Interviewer: The target is glutaredoxin, with this sequence: MNSSFSEDSSEFHNLRDLIYSSPIMLFMKGSPDFPLCGFSKKVVEILKFYTDDFGFFDVLKDDVVREKIKIFSNWPTFPQVYARGELIGGCDIVTLLHEQGSLREKLSVNV

The starting minibinder is: QETLEERLRRIRQEHMEEYLQYIRENASGGGGENDEEVRYYREDMEDYNEETFEIEVRRLRRLLSR

Designer: All the structures and changes in binding discussed here are predictions, not measurements.

Interviewer: What happens with R to Y at position 7 and L to R at position 60 of the binder?

Designer: Computed binding goes down sharply, and no reliable pose emerges. Both original residues lie against the target's L96, and binder L60 also touches its I93. A charge probably suits that greasy patch poorly, though either swap could be responsible.

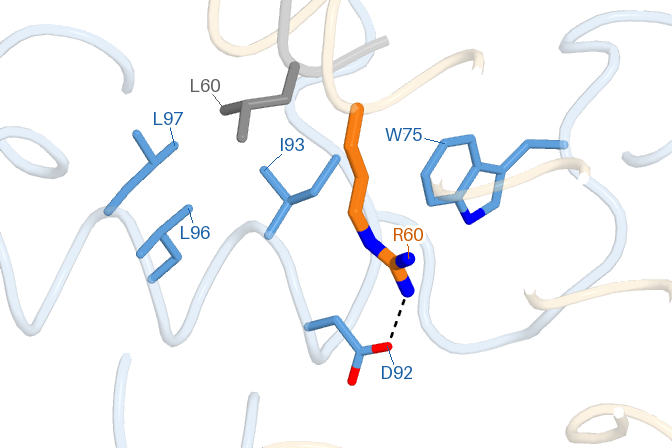
L to R at position 60 near target I93 and L96, with the old side chain gray, the new one orange and target residues blue. These views use one predicted model apiece and draw its polar contacts as dashes; the text follows the consensus of the predictions, so the two can differ.

Interviewer: And R to L at position 7, with E to S at position 37?

Designer: Predicted affinity is essentially unchanged. Leucine keeps the contact with target L96 and adds Q100, so arginine seems dispensable here. Position 37, in the second helix, only grazes target L36 either way.

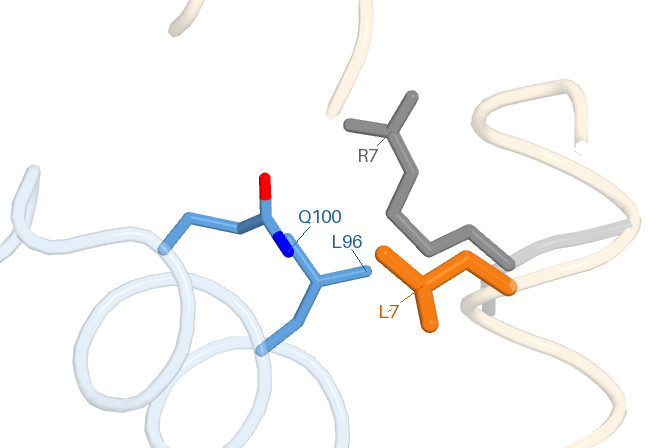
R to L at position 7, with target L96 and Q100.

Interviewer: What about R to F at position 12 and Y to S at position 48?

Designer: This variant is predicted to bind more weakly. Phenylalanine touches target D92 but cannot form arginine's salt bridge. In the binder's loop, serine still meets target F39, presumably offering less surface than a ring.

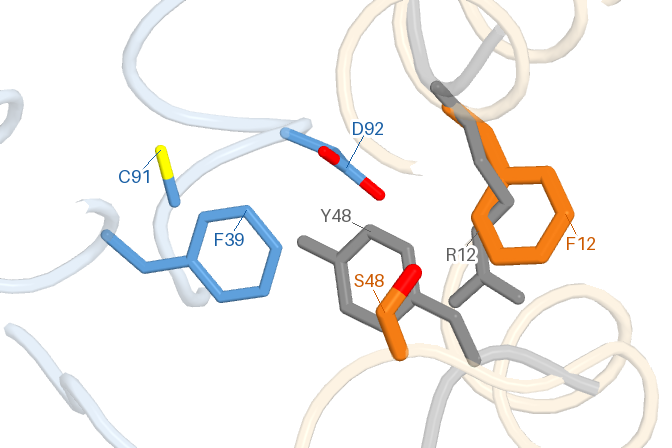
Y to S at position 48 and R to F at position 12, with target F39 and D92.

Interviewer: Suppose we swap Y to R at position 19 and L to N at position 60.

Designer: Predicted affinity decreases. Arginine keeps a hydrogen bond to the target's G38 backbone but loses the one to F39. Asparagine touches target W75 and I93 but leaves L96, and may be too polar for these neighbors.

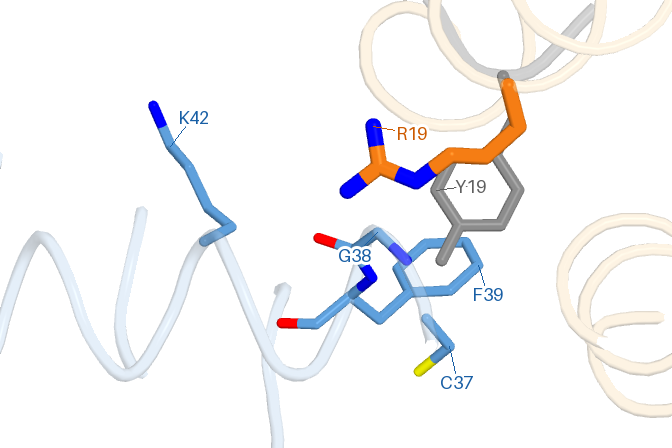
Y to R at position 19, with target G38 and F39.

Interviewer: How about E to R at position 18 and I to V at position 55?

Designer: Computed binding holds about level. A salt bridge to target K42 gives way to neighboring positive charges, while the shorter valine keeps target W75 and loses P76. Neither lost contact appears essential.

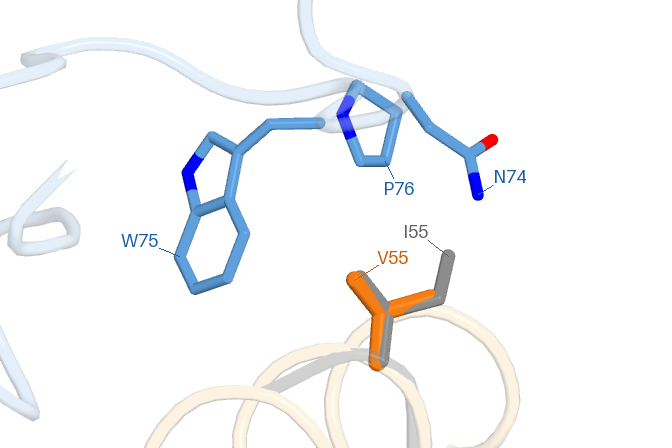
I to V at position 55, with target W75 and P76.

Interviewer: Take I to F at position 11 and I to R at position 55.

Designer: Together they are expected to reduce affinity. Phenylalanine retains target T95 and L96 and reaches E99. Arginine abandons target W75 and P76 to hydrogen-bond with N74, perhaps a poor trade for nonpolar packing.

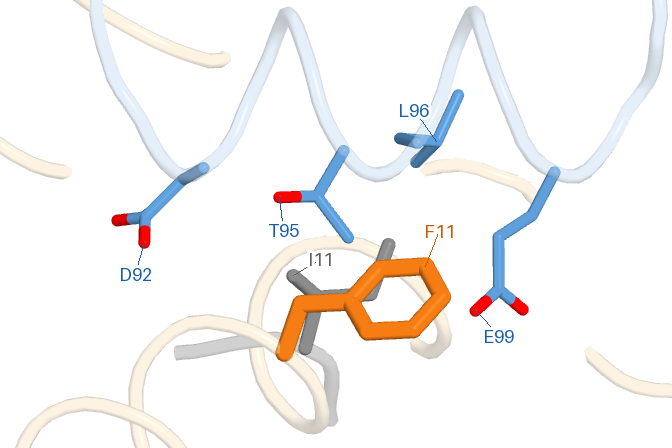
I to F at position 11, with target T95, L96 and E99.

Interviewer: And I to K at position 11, with Y to F at position 19?

Designer: There is little change in predicted affinity. Lysine exchanges contact with target L96 for a salt bridge to E99. Phenylalanine lacks tyrosine's hydrogen bonds but still covers target G38 and F39, suggesting the ring matters more than the hydroxyl.

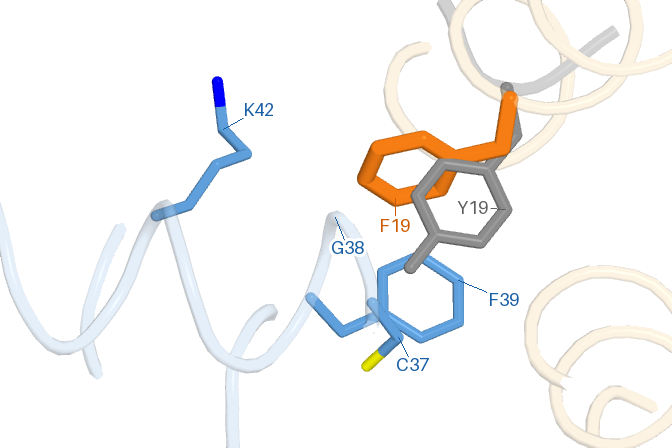
Y to F at position 19, with target G38, F39 and K42.

Interviewer: What follows from I to L at position 11 and E to R at position 56?

Designer: Computed binding goes down. Leucine keeps isoleucine's partners, and arginine replaces a like-charge pairing with a salt bridge to target D92. However, binder R12 and H15 lose their bonds to that aspartate, so the new bridge may displace more useful interactions.

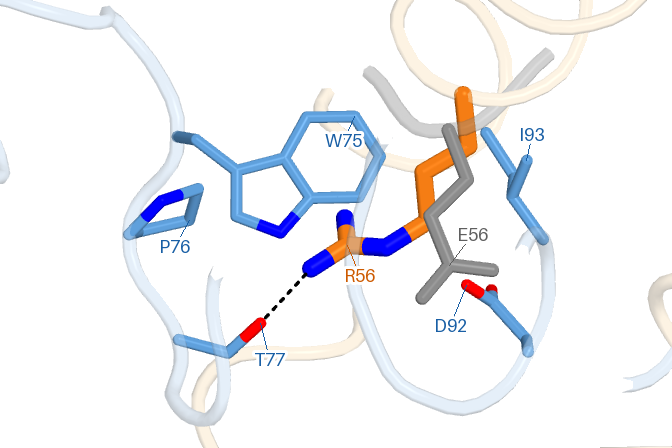
E to R at position 56, with target W75, T77 and D92.

Interviewer: Consider D to Y at position 44 and L to V at position 63.

Designer: The variant is predicted to bind about as tightly as the parent sequence. Tyrosine gives up the salt bridge to target K29 but nestles against F39, T77 and F78, while binder E43 takes over the bridge, possibly compensating. Valine preserves the contacts with target I88 and K106.

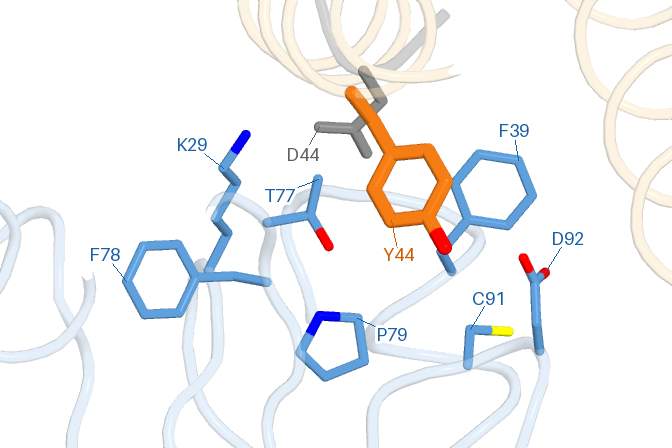
D to Y at position 44, with target K29, F39, T77 and F78.

Interviewer: What do R to Q at position 7 and I to V at position 11 do?

Designer: They are expected to enhance affinity, and this variant becomes the parent sequence. Glutamine stays against target L96 and hydrogen-bonds to Q100. Valine holds target T95 and L96 and adds D92. Smaller side chains may seat the first helix better, though binder Y19 loses its hydrogen bonds, and neither swap can be credited alone.

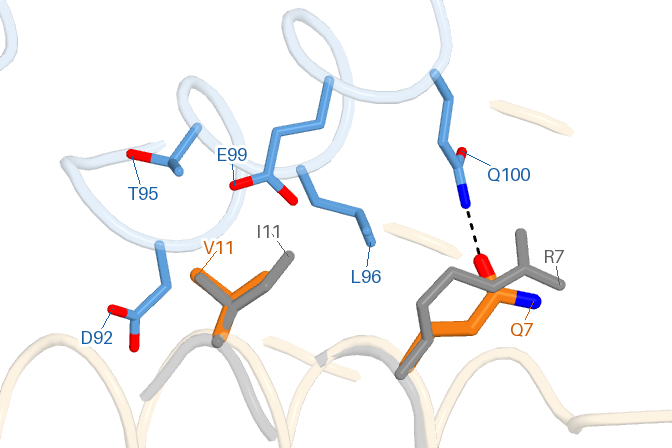
I to V at position 11 and R to Q at position 7, with target D92, T95, L96 and Q100.

Interviewer: How about E to K at position 18 and E to P at position 56?

Designer: Predicted affinity decreases steeply, with no dependable model of the complex. Position 18 tolerated a positive charge earlier, so proline is the likelier cause: it could disrupt the third helix where it meets target W75 and D92.

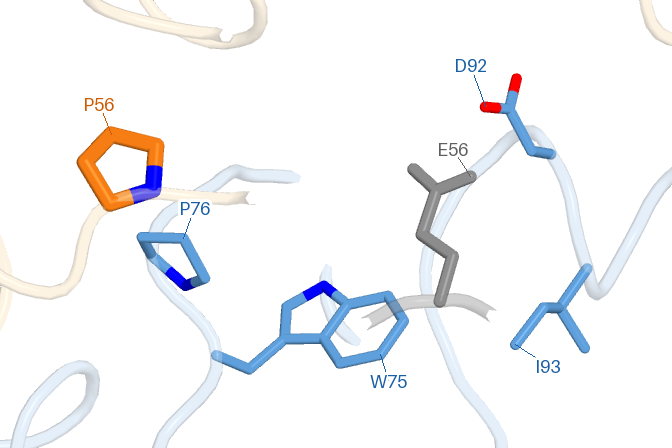
E to P at position 56, overlaid on the parent's pose, with target W75 and D92.

Interviewer: And Y to F at position 40, with E to W at position 56?

Designer: That variant is predicted to bind more weakly. Phenylalanine keeps the target's L36 and L60, and tryptophan keeps its W75 and D92. But binder R12 and R59 lose salt bridges to target D92 and E86, perhaps disturbed by the bulky tryptophan.

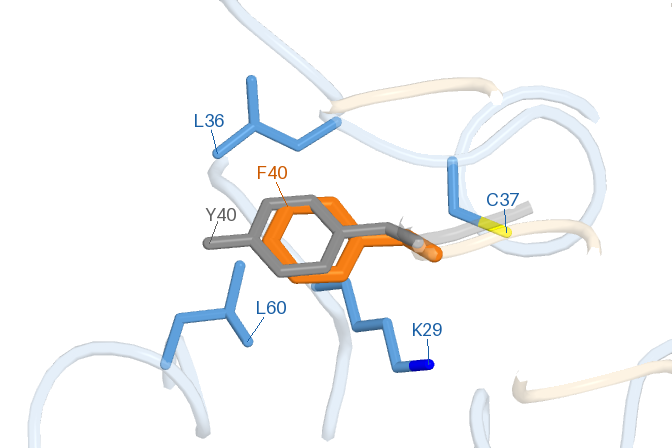
Y to F at position 40, with the target's L36 and L60.

Interviewer: What about L to E at position 8 and R to K at position 66?

Designer: Computed binding goes down a long way. Glutamate loses leucine's contact with target I93 and sets a negative charge beside D92, which probably repels it. The lysine at the binder's tip also drops a salt bridge to target E86.

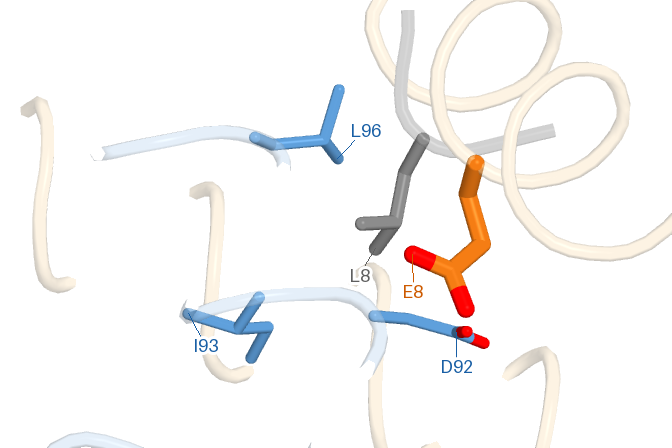
L to E at position 8, with target D92 and I93.

Interviewer: Take D to I at position 47 and E to L at position 56.

Designer: The pair is expected to reduce affinity. Isoleucine adds contact with target P76 and leucine with I93, while binder I55 leaves P76 and R59 loses its salt bridge. The contacts give no clear explanation, but removing the acid beside target D92 again brings no net benefit.

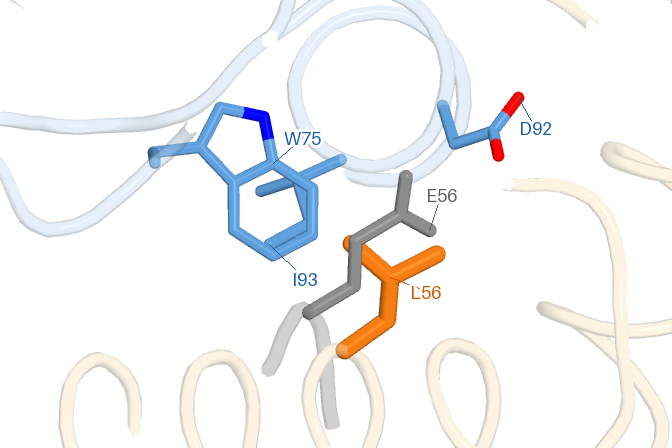
E to L at position 56, with target W75, D92 and I93.

Interviewer: What happens with E to K at position 14 and D to K at position 44?

Designer: Predicted affinity decreases. Binder K14 removes a like-charge pairing with target E99 but hardly reaches it. K44 loses the salt bridge to target K29, and unlike the earlier tyrosine, it brings a positive charge that may be unwelcome there.

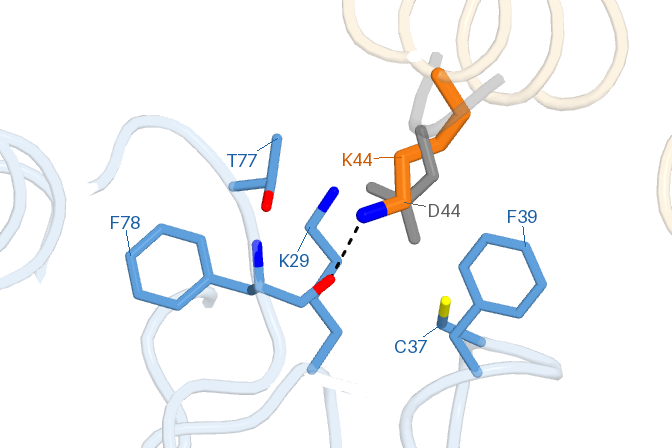
D to K at position 44, with target K29, F39 and F78.

Interviewer: And R to F at position 59, with L to F at position 64?

Designer: Computed binding goes down. F59 still lies against target W75, L87 and I93, but lacks arginine's salt bridge to E86 and hydrogen bond to the L87 backbone. F64's closer contact with target L97 apparently does not compensate.

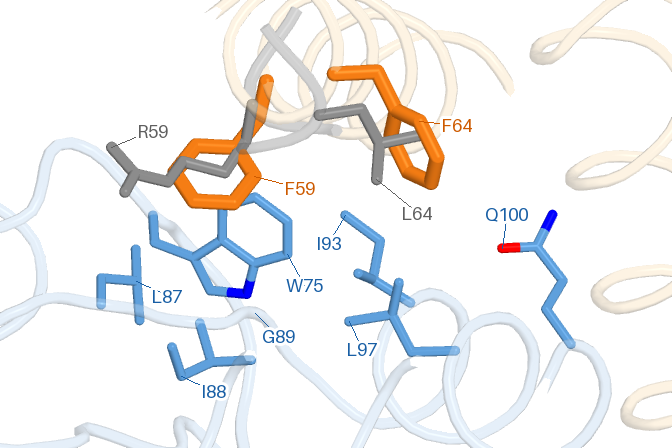
R to F at position 59 and L to F at position 64, with target W75, L87, I93 and L97.

Interviewer: Suppose we swap Y to W at position 40 and L to F at position 60.

Designer: This is predicted to bind more weakly. Tryptophan keeps tyrosine's partners, and phenylalanine extends from target I93 to L96 and L97. Binder Y41 and M45 leave target F39, however, so the larger rings may shift the fit.

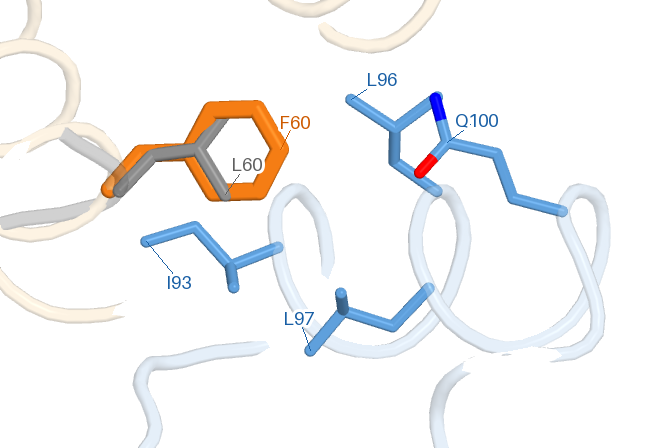
L to F at position 60, with target I93, L96 and L97.

Interviewer: What about E to S at position 37 and R to N at position 59?

Designer: Predicted affinity decreases. Serine loses touch with target L36, but was tolerated earlier, which points toward position 59. Asparagine keeps target W75 and bonds to the I88 backbone, yet gives up E86, L87 and I93. Arginine's length and charge both seem useful.

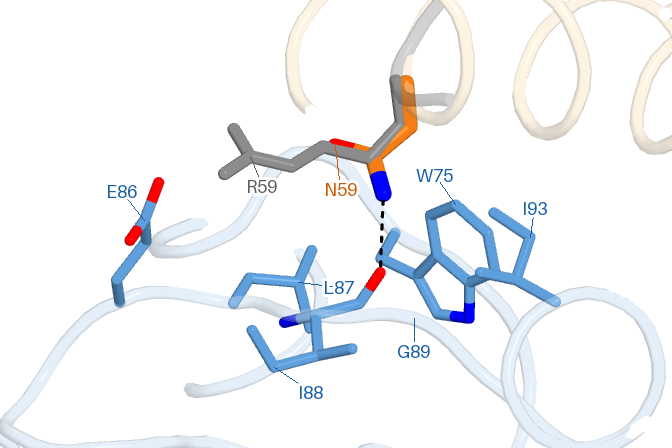
R to N at position 59, with target W75, E86, L87 and I88.

Interviewer: And H to N at position 15, with M to R at position 16?

Designer: This variant is predicted to bind more tightly, and both swaps are kept. Asparagine preserves histidine's hydrogen bonds to target K42, D92 and T95 with less bulk. Position 16, previously without a steady partner, now brushes target F39, and binder R12 adds packing against target D92. A snugger first helix is plausible, but the contacts do not show which swap helps.

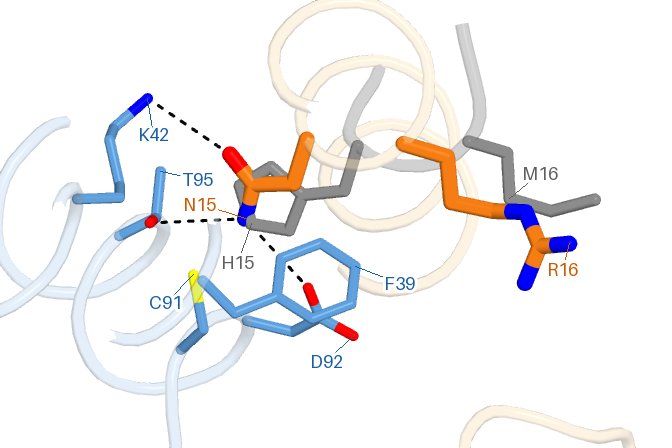
H to N at position 15 and M to R at position 16, with target F39, K42, D92 and T95.

Interviewer: Which design comes out best overall?

Designer: That one, carrying Q7, V11, N15 and R16. It is predicted to bind far more tightly than the starting design, with a confidently modelled interface. Its sequence is: QETLEEQLRRVRQENREEYLQYIRENASGGGGENDEEVRYYREDMEDYNEETFEIEVRRLRRLLSR

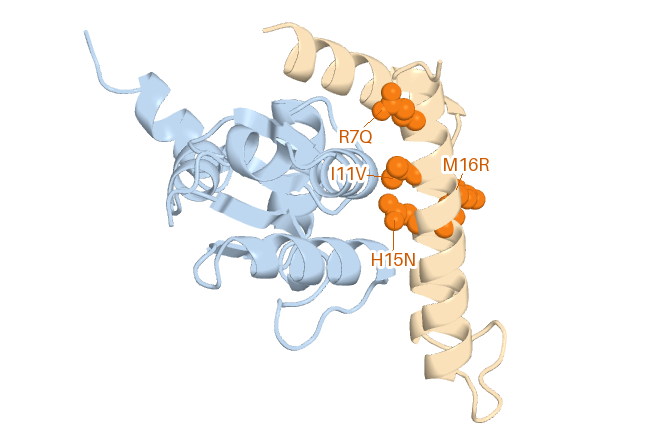
The final complex, with the target pale blue, the binder pale orange and side chains that differ from the start as orange spheres.

Interviewer: What does this target want from a binder?

Designer: The predictions, all from paired swaps, favor leucines at binder positions 8 and 60 against target I93 and L96, with compact V11 and polar Q7 alongside. Around target D92, they favor R12 for a salt bridge, N15 for hydrogen bonds, and keeping E56 despite its charge. Target G38 and F39 seem to suit a ring at position 19, with Y48 also covering F39. Target W75 suits a branched nonpolar residue at 55 and arginine at 59, which also reaches the L87 backbone.

They argue against an acid at binder position 8, lysine at 44, proline in the third helix, and polar or bulky replacements at 60. An added contact does not ensure higher predicted affinity, especially when existing ones are lost.